Student: The site on the transcriptional repressor RcnR from Enterobacteriaceae has a glycine within a helix, a spot with no side chain. How does this antibody Fv sit against it?

Target: MSHTIRDKQKLKARASKIQGQVVALKKMLDEPHECAAVLQQIAAIRGAVNGLMREVIKRSSDGTHRSPGG

Starting Fv: VH: QVQLQQSGPRLVRPSQTLSLTCAISGDSVSSSTVFWSWIRQSPSRGLEWLGRTFAGESDINDYAVSVKSRITVNPDTSRNQFTLQLNSVTPEDTALYYCARAMPPYGTAGDTIDYWGQGTLVTVSS VL: QSALTQPASVSGSPGQSITISCTGTSSDGDFSDGVSWYQQHPDKAPKVLLYEVSKRPSGVSSRFSGSKSGNTASLTISGLQAEDQADYHCSSDSEDEIIVFGGGTKLTVL

Co-folded model of the target and the binder:
Amino acid sequence: MSHTIRDKQKLKARASKIQGQVVALKKMLDEPHECAAVLQQIAAIRGAVNGLMREVIKRSSDGTHRSPGG
Amino acid sequence: QVQLQQSGPRLVRPSQTLSLTCAISGDSVSSSTVFWSWIRQSPSRGLEWLGRTFAGESDINDYAVSVKSRITVNPDTSRNQFTLQLNSVTPEDTALYYCARAMPPYGTAGDTIDYWGQGTLVTVSS
Amino acid sequence: QSALTQPASVSGSPGQSITISCTGTSSDGDFSDGVSWYQQHPDKAPKVLLYEVSKRPSGVSSRFSGSKSGNTASLTISGLQAEDQADYHCSSDSEDEIIVFGGGTKLTVL
Repeated sequence: MSHTIRDKQKLKARASKIQGQVVALKKMLDEPHECAAVLQQIAAIRGAVNGLMREVIKRSSDGTHRSPGG
Repeated sequence: QVQLQQSGPRLVRPSQTLSLTCAISGDSVSSSTVFWSWIRQSPSRGLEWLGRTFAGESDINDYAVSVKSRITVNPDTSRNQFTLQLNSVTPEDTALYYCARAMPPYGTAGDTIDYWGQGTLVTVSS
Repeated sequence: QSALTQPASVSGSPGQSITISCTGTSSDGDFSDGVSWYQQHPDKAPKVLLYEVSKRPSGVSSRFSGSKSGNTASLTISGLQAEDQADYHCSSDSEDEIIVFGGGTKLTVL
């Protein structure tokens, strides 16, 4: 928490990138698309959310919850 | 076709606020699928991304760390435009300023700038 | 976070292939697949050349190709032409930022 300003900046940047991926998904759904492309985008968003969760856990230093692999 | 038209050049004195406007044709500032961004260019620092706004379904703007305390980007849906305000300028803010449309790439992080305004040279000096 | 590193200049003769590198300096090594390349002629705004490492927008010649390996992205221009003489900029996200740009590379066609 003593360095939370820089850490908060990094966490918010990750969240903003997830927002961008969701915006791209909405655009994809507005256009002709293949189901596989949509699923790939959803999987990318899920991976990014898992990455954000791992960063939150790591910075909390409580260490009791391990992030799953990729 | 999307076109971005900026307001003309500015001479701004140190400590004042730099203000620029970008008018959009061929798209809407309230689009739910793109971001609206400001970028500047100087010989010493090259291209620098300054920030973006999303006026579709989000109430959150993103700003570069280096200007975060001084910058505001505002959409104006009634005029189909967006603005840059940069407070407390110094001569180091002298640059060629661009407005831009940005699209997040599929499956990745990071924006791609697909349309750029013509550029506005802003000089900060006494 | 660190800037992206590009060579200051590269040169080539018409018909040759040249490559411009863009190397991330982040300590996390998280150089994303969101690398873009922009071409900028003198006194003009940049124009997107590639996005997502290697994808070309409509209207961009297939002479422009991109790749990424580890922390380095590359733009390759094959069949070099006089009109390719321009500045080239890479961009990516960083740990702290939505977009960071490289310092730019001046391509001279001899």

Tutor: That is Gly20, and H:Phe35 and H:Pro104 cover it along with Val23. H: and L: mark the heavy and light chains, target residues have no prefix, and numbering is sequential along each chain. All structures and outcomes here are computed predictions, untested by experiment.

Student: How does H:Phe35Asn/H:Ala109Trp compare with the start?

Tutor: It is expected to reduce affinity. H:Phe35 lies across Gln19, Gly20 and Val23, and H:Ala109 against Lys17. The candidate cannot be placed reliably, so either the lost ring or the added bulk could be responsible.

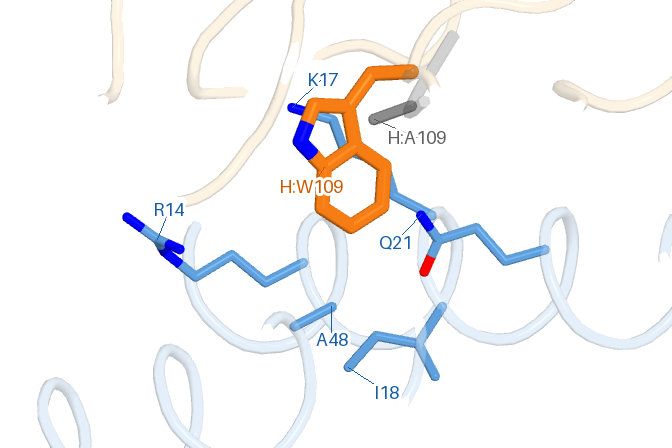
H:Ala109Trp near Lys17, Ile18 and Gln21, with the old side chain gray, the new one orange and target residues blue. Each close-up shows one of several predicted models, with close polar atoms joined by dashes; a bond that most other predictions lack is treated as absent in the text.

Student: What about H:Phe35Thr/H:Gly107Thr?

Tutor: It is inferior by the score, with no dependable pose. Threonine may cover less helix than phenylalanine, or it may disturb the backbone hydrogen bond from H:Gly107 to Gln41.

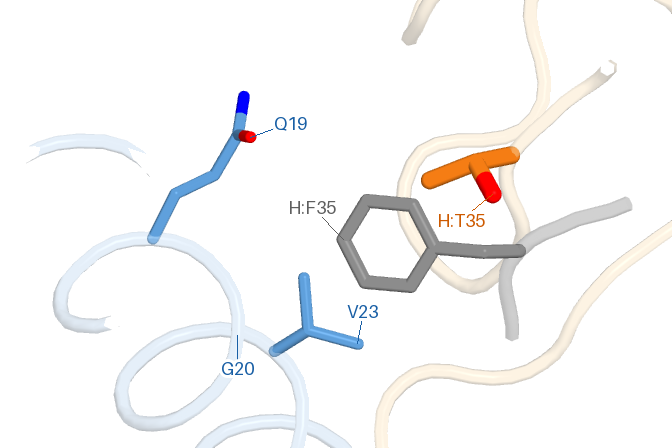
H:Phe35Thr beside Gln19, Gly20 and Val23.

Student: And L:Asp96Gln/L:Ile98Asp, in CDR-L3?

Tutor: Predicted affinity is about unchanged, so the start remains the running best. L:Gln96 trades a salt bridge with Arg6 for a backbone hydrogen bond to Gln9, and L:Asp98 loses the packing against Ser16. New contacts elsewhere, including a salt bridge from L:Asp28 to Arg14, may compensate.

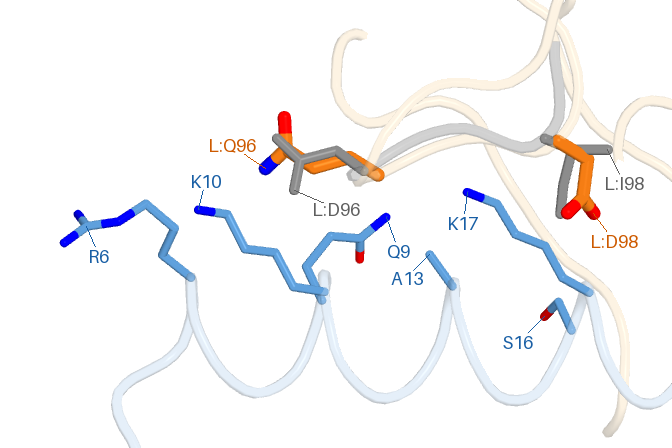
L:Asp96Gln/L:Ile98Asp with Arg6, Gln9, Lys10 and Ser16.

Student: What does H:Ser32Trp/H:Arg52Leu do?

Tutor: It is expected to reduce affinity sharply. H:Ser32 only grazes Val23 and Lys26, whereas H:Arg52 donates a hydrogen bond to the Ser16 backbone. A leucine side chain cannot do that, though with no trustworthy pose, crowding by tryptophan is also possible.

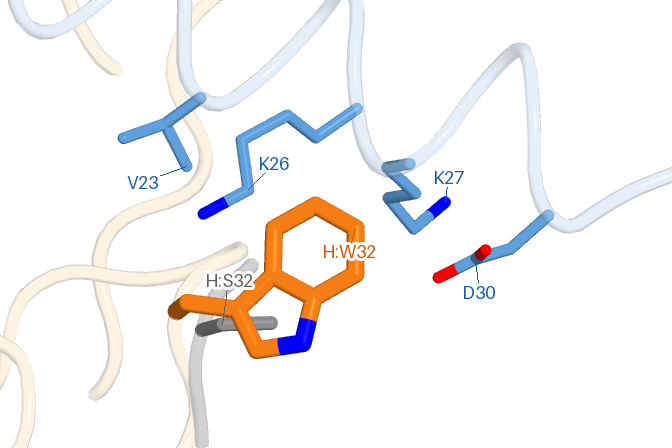
H:Ser32Trp laid onto the earlier design's pose, near Val23, Lys26 and Lys27.

Student: How does H:Phe35His/H:Pro104Ile fare?

Tutor: By the score it is inferior. Both residues covering Gly20 and Val23 change, and no clear binding mode emerges. Histidine is smaller and more polar than phenylalanine, while isoleucine removes proline's restraint on the loop; either might spoil the fit.

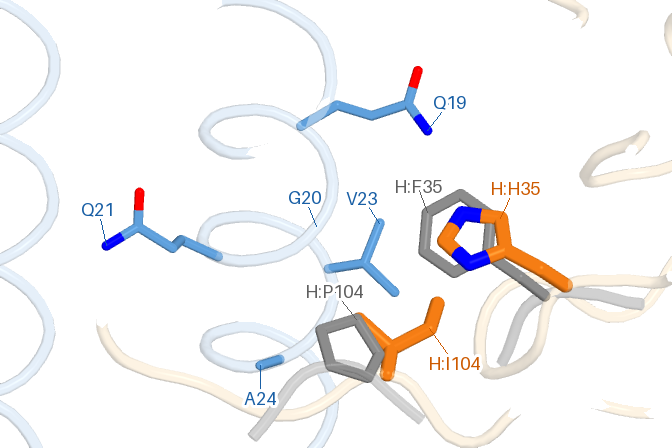
H:Phe35His/H:Pro104Ile around Gln19, Gly20, Val23 and Ala24.

Student: What happens with L:Glu95Arg/L:Asp96Ser?

Tutor: It is roughly level with the running best and is not kept. The salt bridges to Lys10 and Arg6 disappear, L:Arg95 hardly meets the target, and L:Ser96 makes a backbone hydrogen bond to Gln9. Those charge pairs seem dispensable, perhaps because water competes for them.

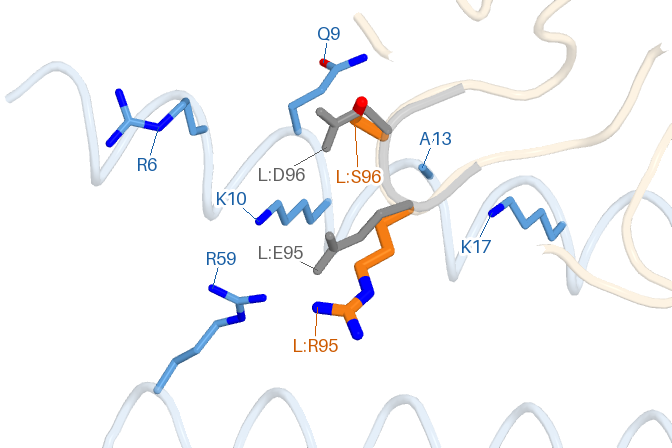
L:Glu95Arg/L:Asp96Ser near Arg6, Gln9 and Lys10.

Student: And H:Arg52Glu/H:Tyr106Asn?

Tutor: This candidate is far inferior by the score, and its placement is uncertain. It gives up the arginine that bonds to Ser16 and the ring resting on Ala24 and Met28. Glutamate is a poor partner for a backbone carbonyl, which may contribute.

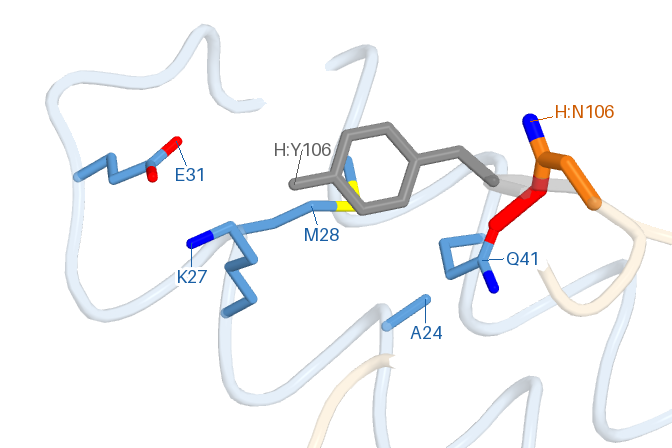
H:Tyr106Asn with Ala24, Met28 and Gln41.

Student: What of H:Met103Arg/H:Tyr106Ala?

Tutor: Expected affinity stays about the same, and neither mutation is kept. H:Arg103 lies against Lys27 as methionine does, despite the like charges, while H:Ala106 merely brushes Ala24 and Gln41. The tyrosine thus looks expendable, pointing toward H:Arg52Glu as the previous candidate's larger problem.

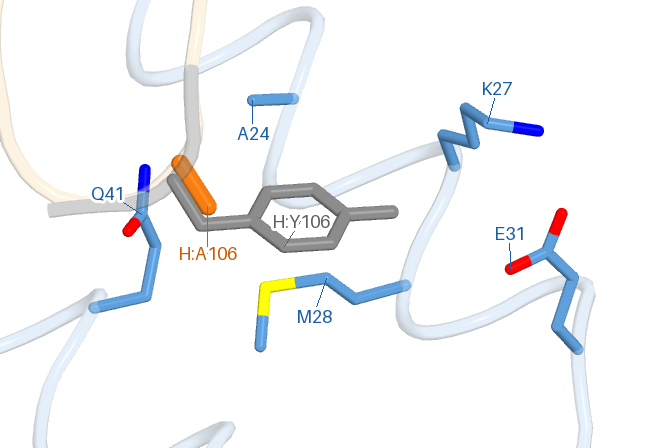
H:Tyr106Ala with Ala24, Met28 and Gln41.

Student: How about H:Phe35Tyr/H:Tyr106Lys?

Tutor: It is expected to enhance affinity and becomes the running best. H:Tyr35 preserves the ring's packing and adds a hydrogen bond to Gln19, whose amide suits a hydroxyl partner. H:Lys106 leaves Ala24, still touches Met28, and makes a backbone hydrogen bond to Gln41. Either mutation could supply the gain.

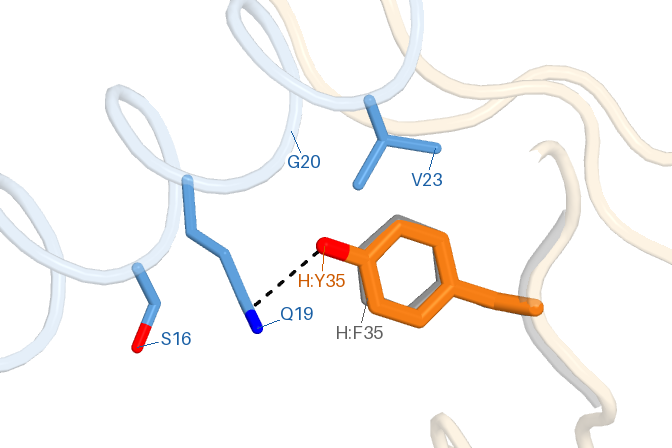
H:Phe35Tyr beside Ser16, Gln19, Gly20 and Val23.

Student: On that background, what does H:Gly107Leu/H:Ala109Gly do?

Tutor: It is superior by the score, and both mutations carry forward. The backbone at H:107, now bonded to Gln21, keeps that bond, and H:109 has no stable contact before or after, so the local contacts do not explain the gain. The loop may settle differently: H:Lys106 adds a backbone hydrogen bond to Gln21, while L:Asp96 gains packing with Gln9 and L:Ile98 with Lys17.

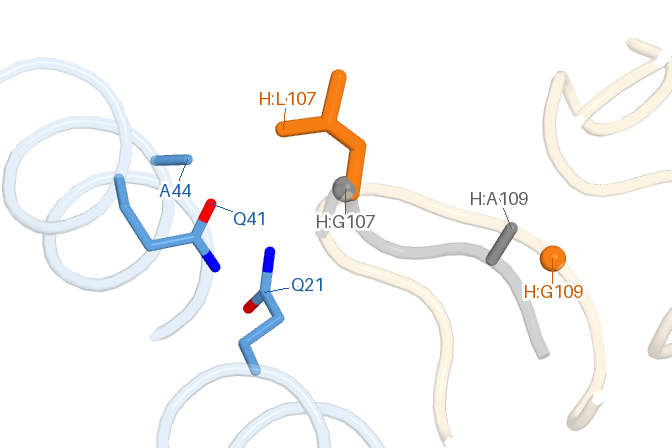
H:Gly107Leu/H:Ala109Gly near Gln21, Gln41 and Ala44.

Student: And H:Pro104Asp/L:Glu95Gly?

Tutor: A large reduction in affinity is expected, and no reliable pose is found. L:Glu95 pairs with Lys10, but an earlier candidate loses that bridge without evident cost. The likelier trouble is a charge where proline meets the nonpolar Gly20 and Val23.

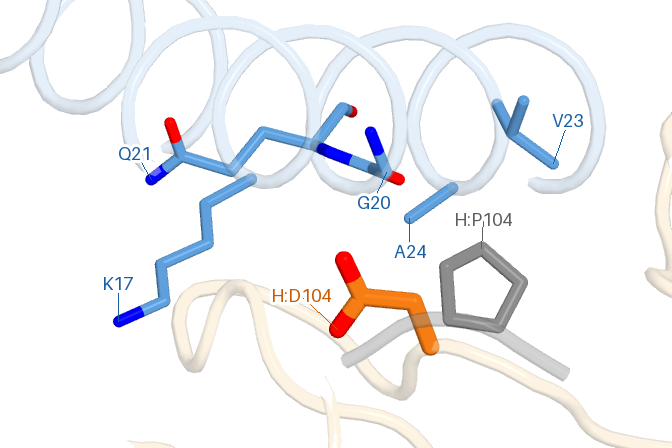
H:Pro104Asp near Gly20, Val23 and Ala24.

Student: Where does H:Phe54Tyr/H:Pro104Ala rank?

Tutor: It is comparable by the score, so the running best stands. H:Tyr54 stays on Val23 and adds a hydrogen bond to Lys26, while H:Ala104 keeps Gly20 but loses Val23. Lys26 also exchanges its bond with H:Ser32 for a salt bridge with H:Glu57. The gains and losses may cancel.

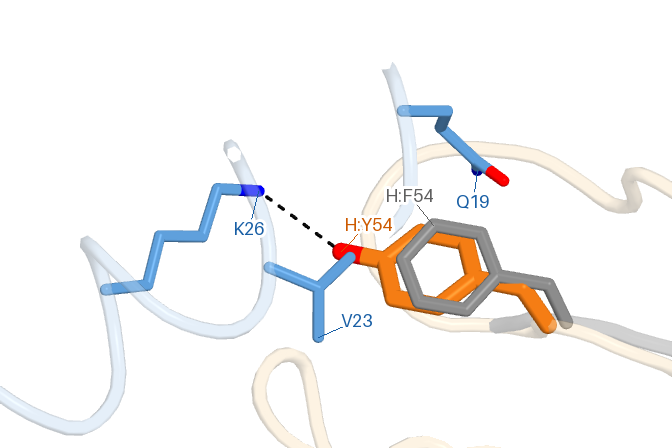
H:Phe54Tyr with Gln19, Val23 and Lys26.

Student: What about H:Phe54Leu/L:Ser94Ala?

Tutor: This pair is expected to enhance affinity, giving a new running best. H:Leu54 reaches Gln19 as well as Val23, so a branched side chain may fit here better than a flat ring. L:Ala94 retains the backbone hydrogen bond to Lys17, which needs no serine hydroxyl. Other contacts shift too, and neither mutation can take sole credit.

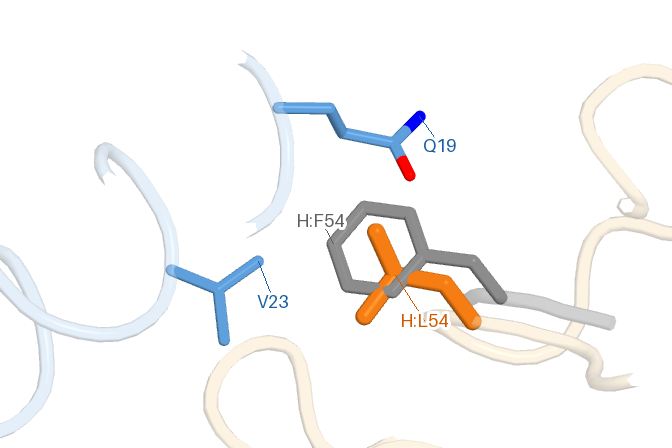
H:Phe54Leu beside Gln19 and Val23.

Student: How does H:Thr33Ser/H:Lys106Pro compare?

Tutor: It is inferior by the score. H:Thr33 leans on Lys26 and Lys27, whereas serine only skims Val23. H:Pro106 touches Ala24 and keeps the backbone bond to Gln41, but loses the bond to Gln21 and the packing with Met28 and Gln41. Both positions plausibly contribute.

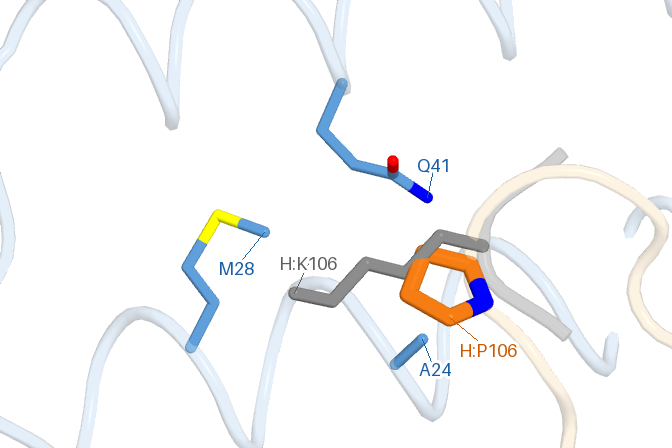
H:Lys106Pro with Ala24, Met28 and Gln41.

Student: And H:Tyr35Gly/H:Leu54Pro?

Tutor: It is expected to reduce affinity greatly, and its position on the target is unresolved. Glycine removes the ring over Gly20 and its hydrogen bond to Gln19, while proline may distort CDR-H2 where leucine meets Gln19 and Val23.

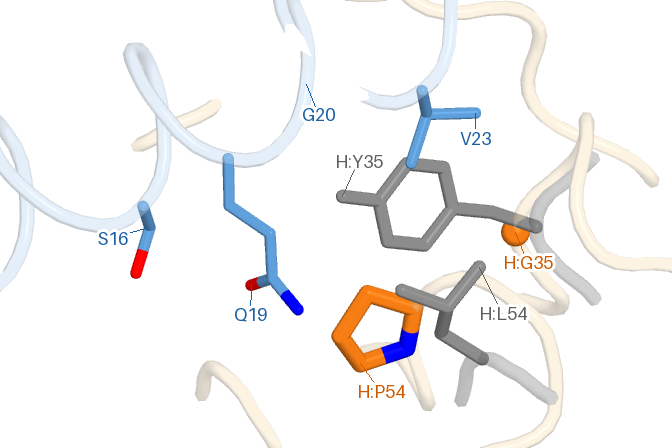
H:Tyr35Gly/H:Leu54Pro around Gln19, Gly20 and Val23.

Student: What does H:Arg52Asn/H:Leu107Ser do?

Tutor: By the score it is far inferior, with no convincing pose. Serine could in principle keep the backbone bond to Gln21, but asparagine may be too short to reach Ser16 as arginine does.

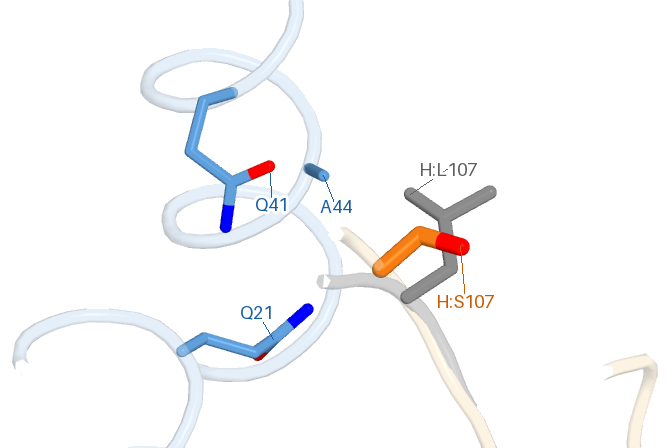
H:Leu107Ser laid onto the earlier design's pose, near Gln21, Gln41 and Ala44.

Student: Which design ranks highest overall?

Tutor: The one carrying H:Phe35Tyr/H:Phe54Leu/H:Tyr106Lys/H:Gly107Leu/H:Ala109Gly/L:Ser94Ala. It is far superior to the start by the score, and its interface is predicted with moderate confidence.

Its sequence: VH: QVQLQQSGPRLVRPSQTLSLTCAISGDSVSSSTVYWSWIRQSPSRGLEWLGRTLAGESDINDYAVSVKSRITVNPDTSRNQFTLQLNSVTPEDTALYYCARAMPPKLTGGDTIDYWGQGTLVTVSS VL: QSALTQPASVSGSPGQSITISCTGTSSDGDFSDGVSWYQQHPDKAPKVLLYEVSKRPSGVSSRFSGSKSGNTASLTISGLQAEDQADYHCSSDAEDEIIVFGGGTKLTVL

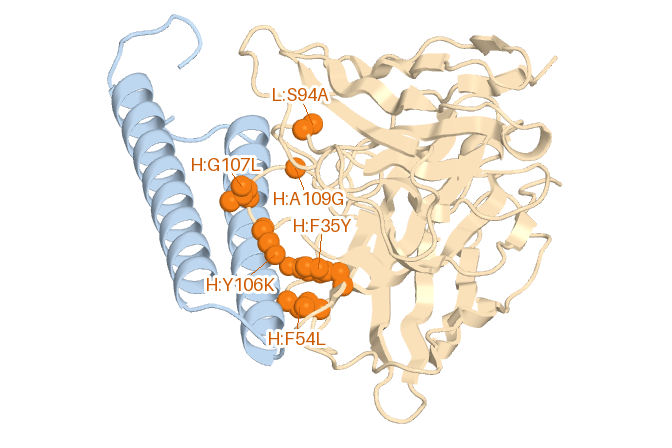
The whole final complex, with the target pale blue, the binder pale orange and side chains that differ from the start as orange spheres.

Student: So what does this target want from a binder?

Tutor: The predictions favor close, uncharged packing over Gln19, Gly20 and Val23: a six-membered ring at H:35, preferably tyrosine, leucine at H:54, and a compact proline or alanine at H:104. They also favor arginine at H:52 for the Ser16 backbone, and a CDR-H3 whose backbone bonds to Gln21 and Gln41, as with H:Lys106 and H:Leu107 alongside H:Gly109. The light chain's salt bridges to Arg6 and Lys10 appear more negotiable.

They disfavor replacing H:Arg52, shrinking H:35, putting aspartate or isoleucine at H:104, and combining H:Ser33 with H:Pro106. Because every candidate changes two residues, each single-position preference remains an inference.